The target is putative ABC transporter arginine-binding protein 2 from Escherichia coli.

Target sequence: AETIRFATEASYPPFESIDANNQIVGFDVDLAQALCKEIDATCTFSNQAFDSLIPSLKFRRVEAVMAGMDITPEREKQVLFTTPYYDNSALFVGQQGKYTSVDQLKGKKVGVQNGTTHQKFIMDKHPEITTVPYDSYQNAKLDLQNGRIDGVFGDTAVVTEWLKDNPKLAAVGDKVTDKDYFGTGLGIAVRQGNTELQQKLNTALEKVKKDGTYETIYNKWFQK

Starting binder sequence: MVSKQYLMDLATEIDRLMRKIGVPKEDEEAVYDRVSEVEDPVELRRILLEIVRKYRPEYEEYIRRGGFD

Every structure and binding effect described here is computed, not measured.

## Step 1: position 11

Problem: What does A11->F, in the binder's first helix, do to predicted binding?

Solution: Predicted binding is about unchanged, so the starting design remains the running best. A11 contacts target F59, and phenylalanine extends that contact to target R61. Binder I14 also reaches F59, and binder E29 forms a salt bridge with target R60, yet these additions bring no net benefit.

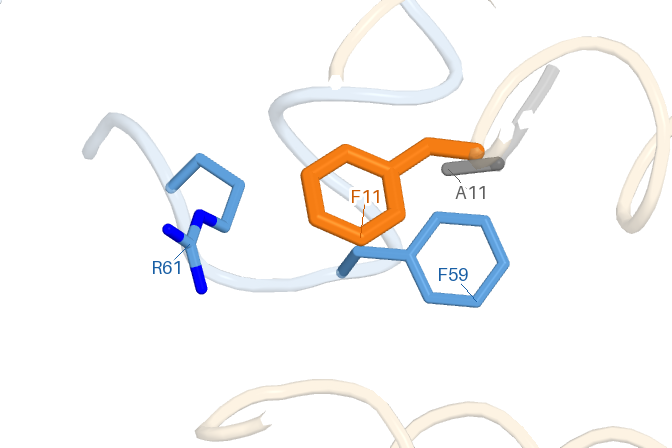
A11->F beside target F59 and R61, with the old side chain gray, the new one orange and target residues blue. In every panel, a dashed line is a polar contact in that particular model; a bond that most other predictions lack is treated as absent in the text.

## Step 2: position 5

Problem: How does the binder fare with Q5->L, early in helix 1?

Solution: It is predicted to bind more weakly, and the mutation is dropped. Q5 hydrogen-bonds to the backbone of target A49. Leucine has no polar group for that bond and makes no lasting target contact, which probably explains the loss. Binder R19 also loses its hydrogen bond to target Q78.

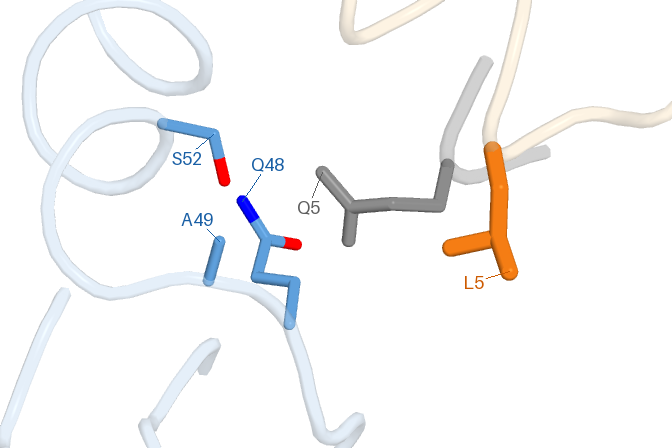
Q5->L with target Q48, A49 and S52.

## Step 3: position 36

Problem: What follows from S36->Q in the binder's second helix?

Solution: The design is predicted to bind slightly more weakly, so serine stays. S36 rests against target F59. Glutamine keeps that contact, adds target R60 and makes a backbone hydrogen bond to target R61. These gains do not explain the small decline.

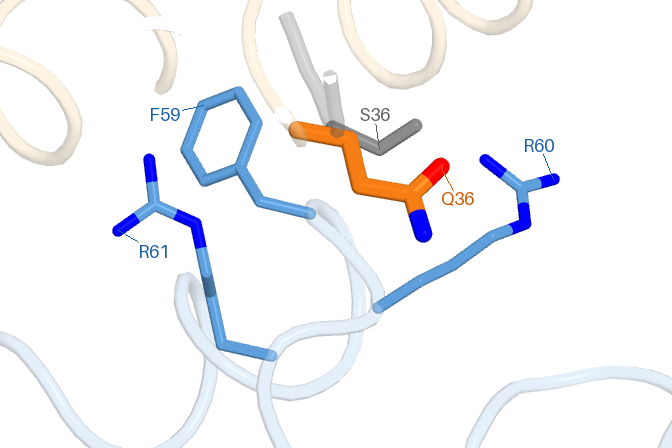
S36->Q with target F59, R60 and R61.

## Step 4: positions 32 and 62

Problem: Y32->F in helix 2 and Y62->F in helix 4 each remove a hydroxyl from the binder. What is the effect?

Solution: The double mutant is predicted to bind more weakly and is set aside. F32 lies against target K58 and F59 as tyrosine does, and position 62 has no stable target contact in either form. The hydrogen bond from binder R19 to target Q78 disappears, but neither mutation can be blamed alone.

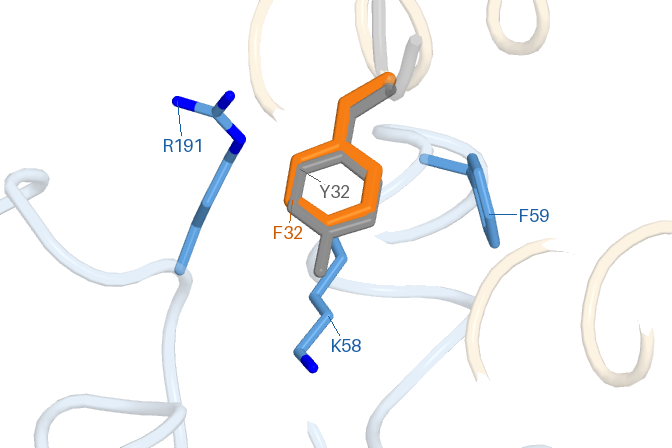
Y32->F with target K58, F59 and R191.

## Step 5: positions 19, 38 and 39

Problem: What happens when the binder takes R19->S in helix 1, plus V38->D and E39->D in the loop after helix 2?

Solution: Weaker binding is predicted, and the running best stands. Serine removes R19's positive charge from beside target K58 but gives up its contact and hydrogen bond with target Q78. D38 keeps the backbone hydrogen bond to target R61, and D39 adds a salt bridge to it. Apparently, better charge pairing does not offset the combination's other effects.

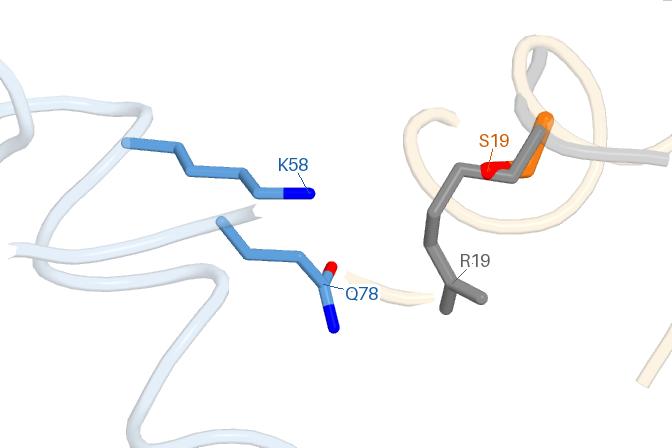
R19->S with target K58 and Q78.

## Step 6: positions 12, 35 and 36

Problem: How does the binder respond to T12->I in helix 1 with V35->Q and S36->L in helix 2?

Solution: It is predicted to bind far more weakly, and none of these is kept. In the running best, T12 meets target P55, while V35 and S36 lie against target F59. The mutant cannot be placed reliably on the target. Three larger side chains may crowd this patch, though their separate effects are unknown.

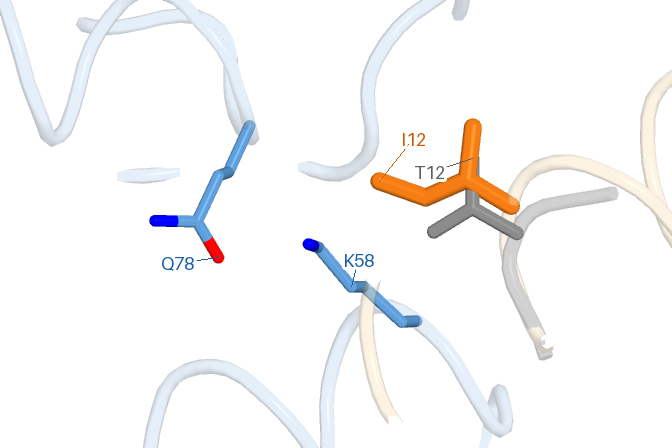
T12->I with target K58 and Q78, the old binder overlaid on the new pose.

## Step 7: positions 11, 16 and 32

Problem: What comes of combining A11->I and R16->D in binder helix 1 with Y32->L in helix 2?

Solution: Predicted binding is far weaker, so all three are discarded. The model settles on no trustworthy arrangement, leaving only the old contacts as clues. R16 forms a salt bridge with target D51, which aspartate could turn into repulsion. The other mutations reshape two side chains that meet target F59 and may also contribute.

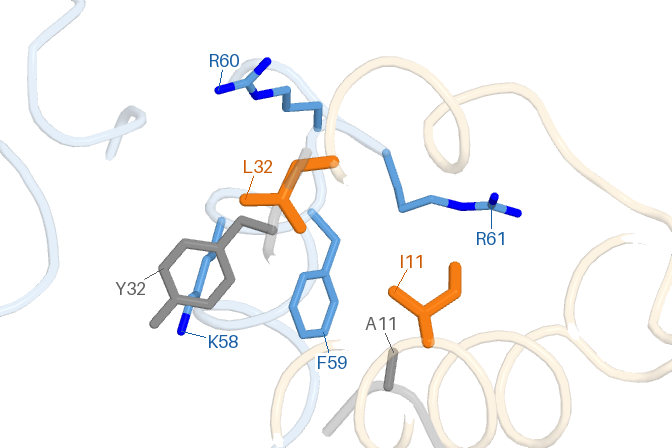
Y32->L and A11->I with target K58, F59, R60 and R61.

## Step 8: positions 5 and 15

Problem: Q5->D and D15->Q move a negative charge along binder helix 1. How does the design fare?

Solution: It is predicted to bind far more weakly and is not carried forward. Its position on the target is uncertain. Neutral glutamine cannot reproduce D15's salt bridge with target K58, and an aspartate at position 5 may be too short for the bond to target A49. Either loss could matter.

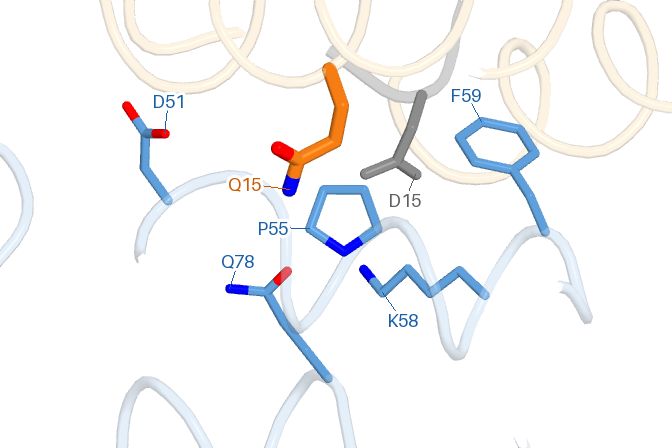
D15->Q with target D51, P55, K58, F59 and Q78.

## Step 9: position 36

Problem: What does S36->D, in binder helix 2, do on its own?

Solution: This mutant is predicted to bind far more weakly, and serine is retained. Target R60 and R61 might seem to invite an acid, but no dependable complex emerges. Serine sits against target F59, so one possibility is that a larger, charged group is costly to bury beside that ring.

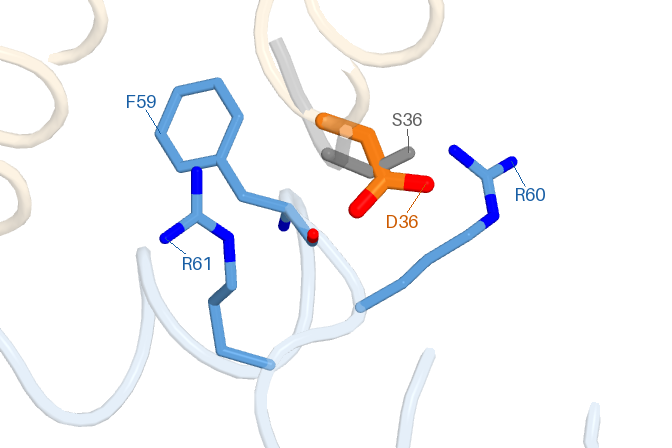
S36->D with target F59, R60 and R61.

## Step 10: positions 11 and 12

Problem: A11->I and T12->L make binder helix 1 more hydrophobic. What is the result?

Solution: Far weaker binding is predicted, leaving the running best unchanged. I11 still meets target F59, and L12 adds target S52 to the existing contact with P55. However, binder D15 no longer nestles against target K58, and binder R19 loses its hydrogen bond to target Q78. The combined bulk may shift the helix.

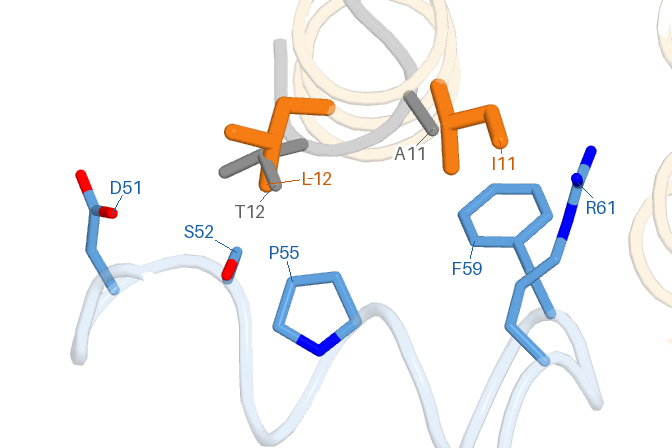
T12->L and A11->I with target D51, S52, P55, F59 and R61.

## Step 11: position 11

Problem: How does A11->L, in binder helix 1, compare with the running best?

Solution: It is predicted to bind more tightly and becomes the running best. Alanine reaches only target F59, whereas leucine also reaches R61. Binder I14 joins in at F59, binder E29 forms a salt bridge with target R60, and binder S36 shifts from F59 to R60. Phenylalanine gives the same contacts in step 1 without a gain, so leucine's smaller, more flexible shape may simply fit better.

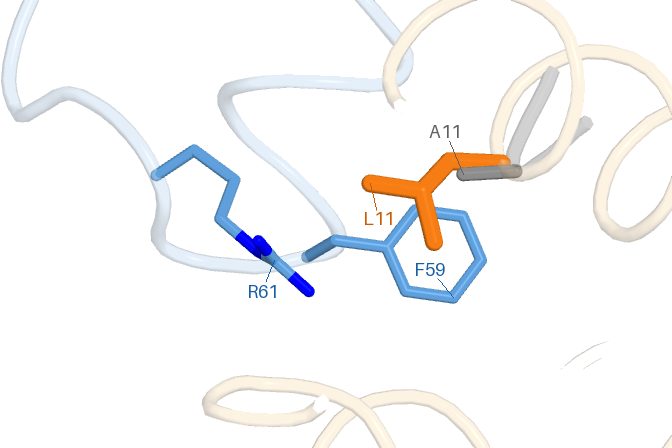
A11->L with target F59 and R61.

## Step 12: positions 11, 12 and 38

Problem: What happens with three new rings on the binder, L11->Y and T12->H in helix 1 and V38->W in the loop?

Solution: The design is predicted to bind far more weakly and is dropped. Y11 keeps leucine's contacts and hydrogen-bonds to target R61, while H12 touches target D51 as well as P55. But binder R16 loses its salt bridge with D51, and binder positions 35 and 38 lose their backbone hydrogen bonds to R61. Accommodating the rings may cost these polar links.

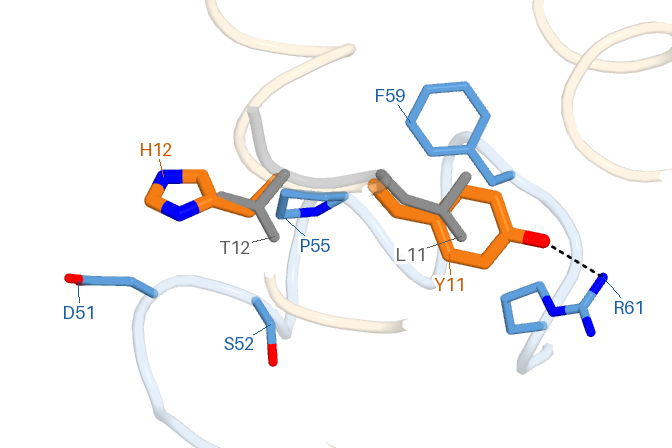
L11->Y and T12->H with target D51, S52, P55, F59 and R61.

## Step 13: positions 20 and 37

Problem: What is the effect of K20->R in binder helix 1 together with E37->P just after helix 2?

Solution: Tighter binding is predicted, and both mutations enter the running best. Position 20 makes no lasting target contact and position 37 only grazes target R61, before and after. Binder S36 regains target F59, but contacts otherwise explain little. Proline might stiffen the loop usefully, although its effect is not isolated.

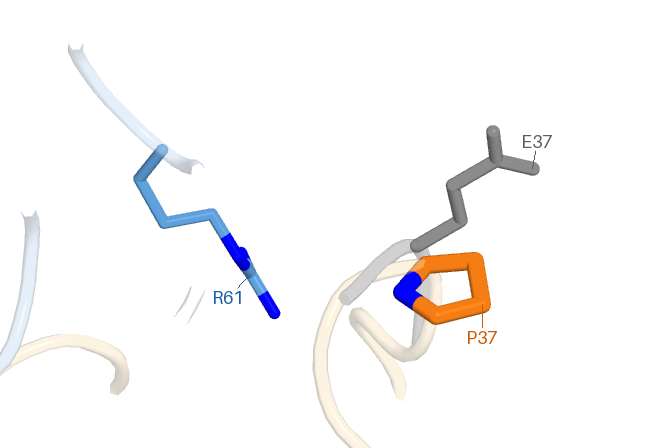
E37->P with target R61.

## Step 14: position 36

Problem: S36->G removes a side chain at the end of binder helix 2. What follows?

Solution: The design is predicted to bind about as tightly as before, so the running best keeps serine. Glycine gives up serine's contacts with target F59 and R60 but preserves the backbone hydrogen bond to R61, while binder Y32 picks up R60. Together with steps 3 and 9, this suggests that smallness matters more here than side-chain contact.

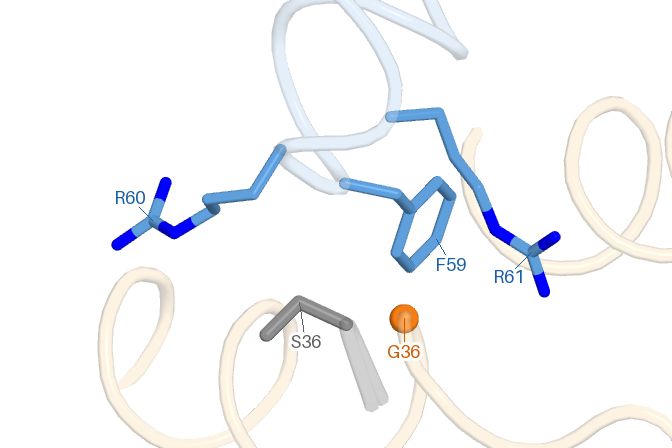
S36->G with target F59, R60 and R61.

## Step 15: positions 11, 36 and 59

Problem: How does the binder fare with L11->R in helix 1, S36->G in helix 2 and Y59->A in helix 4?

Solution: It is predicted to bind more tightly, and all three are carried forward. Like leucine, R11 lies against target F59 and R61, perhaps through its long hydrocarbon stem, despite the nearby like charge. Binder E39 gains a salt bridge with R61 as binder V38 loses its backbone bond there. G36 keeps only its backbone bond, and binder position 59 has no stable target contact either way. Since S36->G alone is neutral, the gain probably involves one or both of the other mutations.

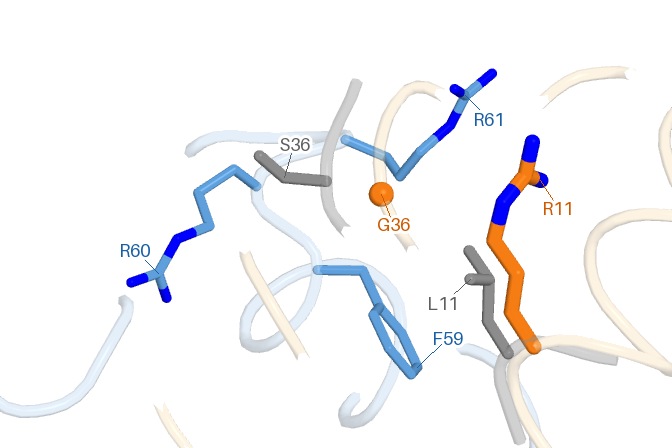
L11->R and S36->G with target F59, R60 and R61.

## Step 16: position 8

Problem: What does M8->T, in binder helix 1, change?

Solution: Predicted binding stays about level, and methionine remains. M8 rests on target P55 and S56, whereas the shorter threonine only brushes target Q48, S52 and S56. New contacts from binder D15 to P55 and from binder R19 to target Q78 may compensate.

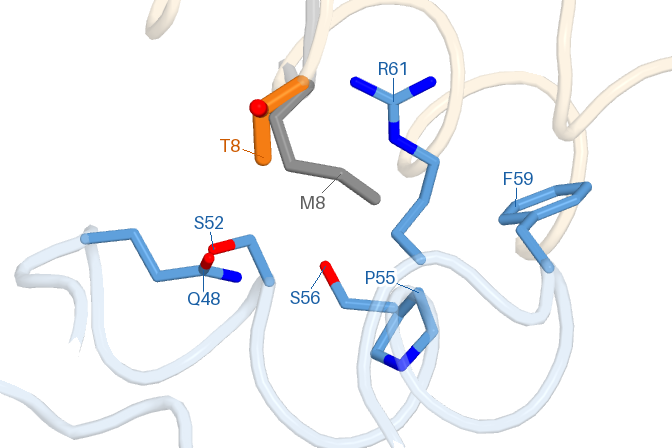
M8->T with target Q48, S52, P55, S56, F59 and R61.

## Step 17: position 5

Problem: What is the outcome of Q5->V near the start of binder helix 1?

Solution: The mutant is predicted to bind more weakly, so glutamine stays. Q5 touches target Q48 and A49 and hydrogen-bonds to the A49 backbone, and valine holds none of these contacts. As with leucine in step 2, a nonpolar side chain seems a poor substitute for the amide.

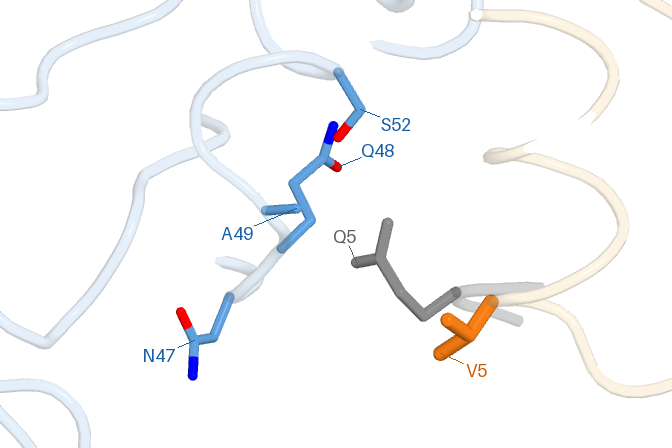
Q5->V with target N47, Q48, A49 and S52.

## Step 18: position 11

Problem: How does R11->S, which removes a positive charge from binder helix 1, affect the design?

Solution: It is predicted to bind far more weakly, and arginine is kept. Serine still touches target F59 and replaces the like-charge pairing with a hydrogen bond to target R61, but no longer lies against that residue. Binder Q5 also loses its hold on target Q48 and A49. A longer side chain at position 11 may help seat the helix in this design.

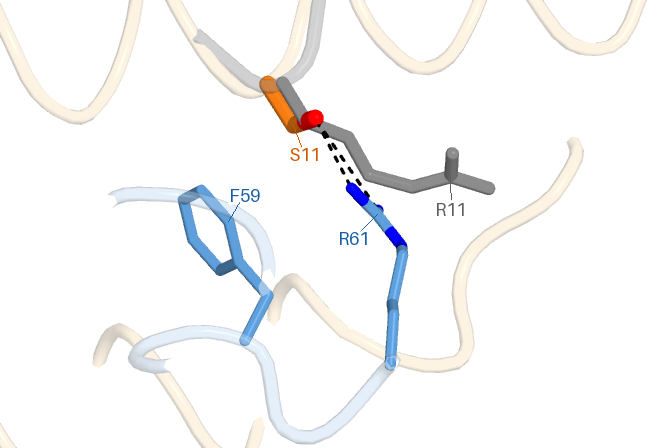
R11->S with target F59 and R61.

## What the predictions favor

The overall best design comes from step 15 and is predicted to bind far more tightly than the start, with a confidently modelled interface. It carries A11->R, K20->R, S36->G, E37->P and Y59->A.

Final binder sequence: MVSKQYLMDLRTEIDRLMRRIGVPKEDEEAVYDRVGPVEDPVELRRILLEIVRKYRPEAEEYIRRGGFD

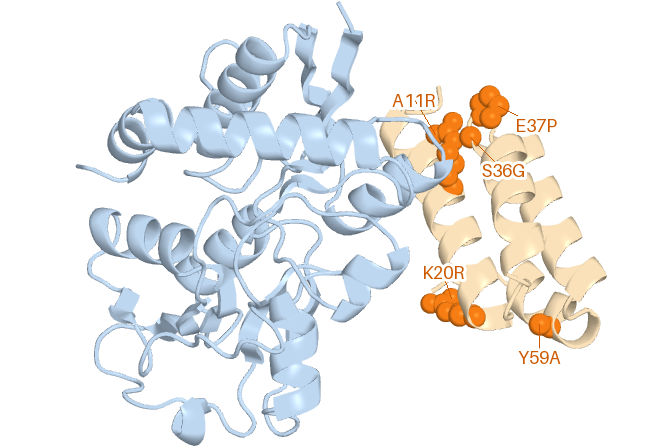
The final complex, with the target pale blue, the binder pale orange and side chains that differ from the start as orange spheres.

The predictions favor a binder that surrounds target F59, here with R11, I14, D15, Y32 and V35. Binder position 11 suits a long, flexible side chain, leucine or arginine, that also reaches target R61. Position 36 suits small, uncharged serine or glycine, and position 5 suits glutamine, which bonds to the backbone of target A49. Binder M8 and T12 cover target P55, with threonine tolerated at position 8.

Complementary charges ring this center: binder D15 pairs with target K58, binder R16 with target D51, binder E29 and D33 with target R60, and binder E39 with target R61.

On the binder, the predictions disfavor leucine or valine at 5, serine at 11, and aspartate or, mildly, glutamine at 36. Designs that enlarge T12 or replace D15, R16, R19 or Y32 are also predicted to bind more weakly, though that evidence comes only from combined mutations.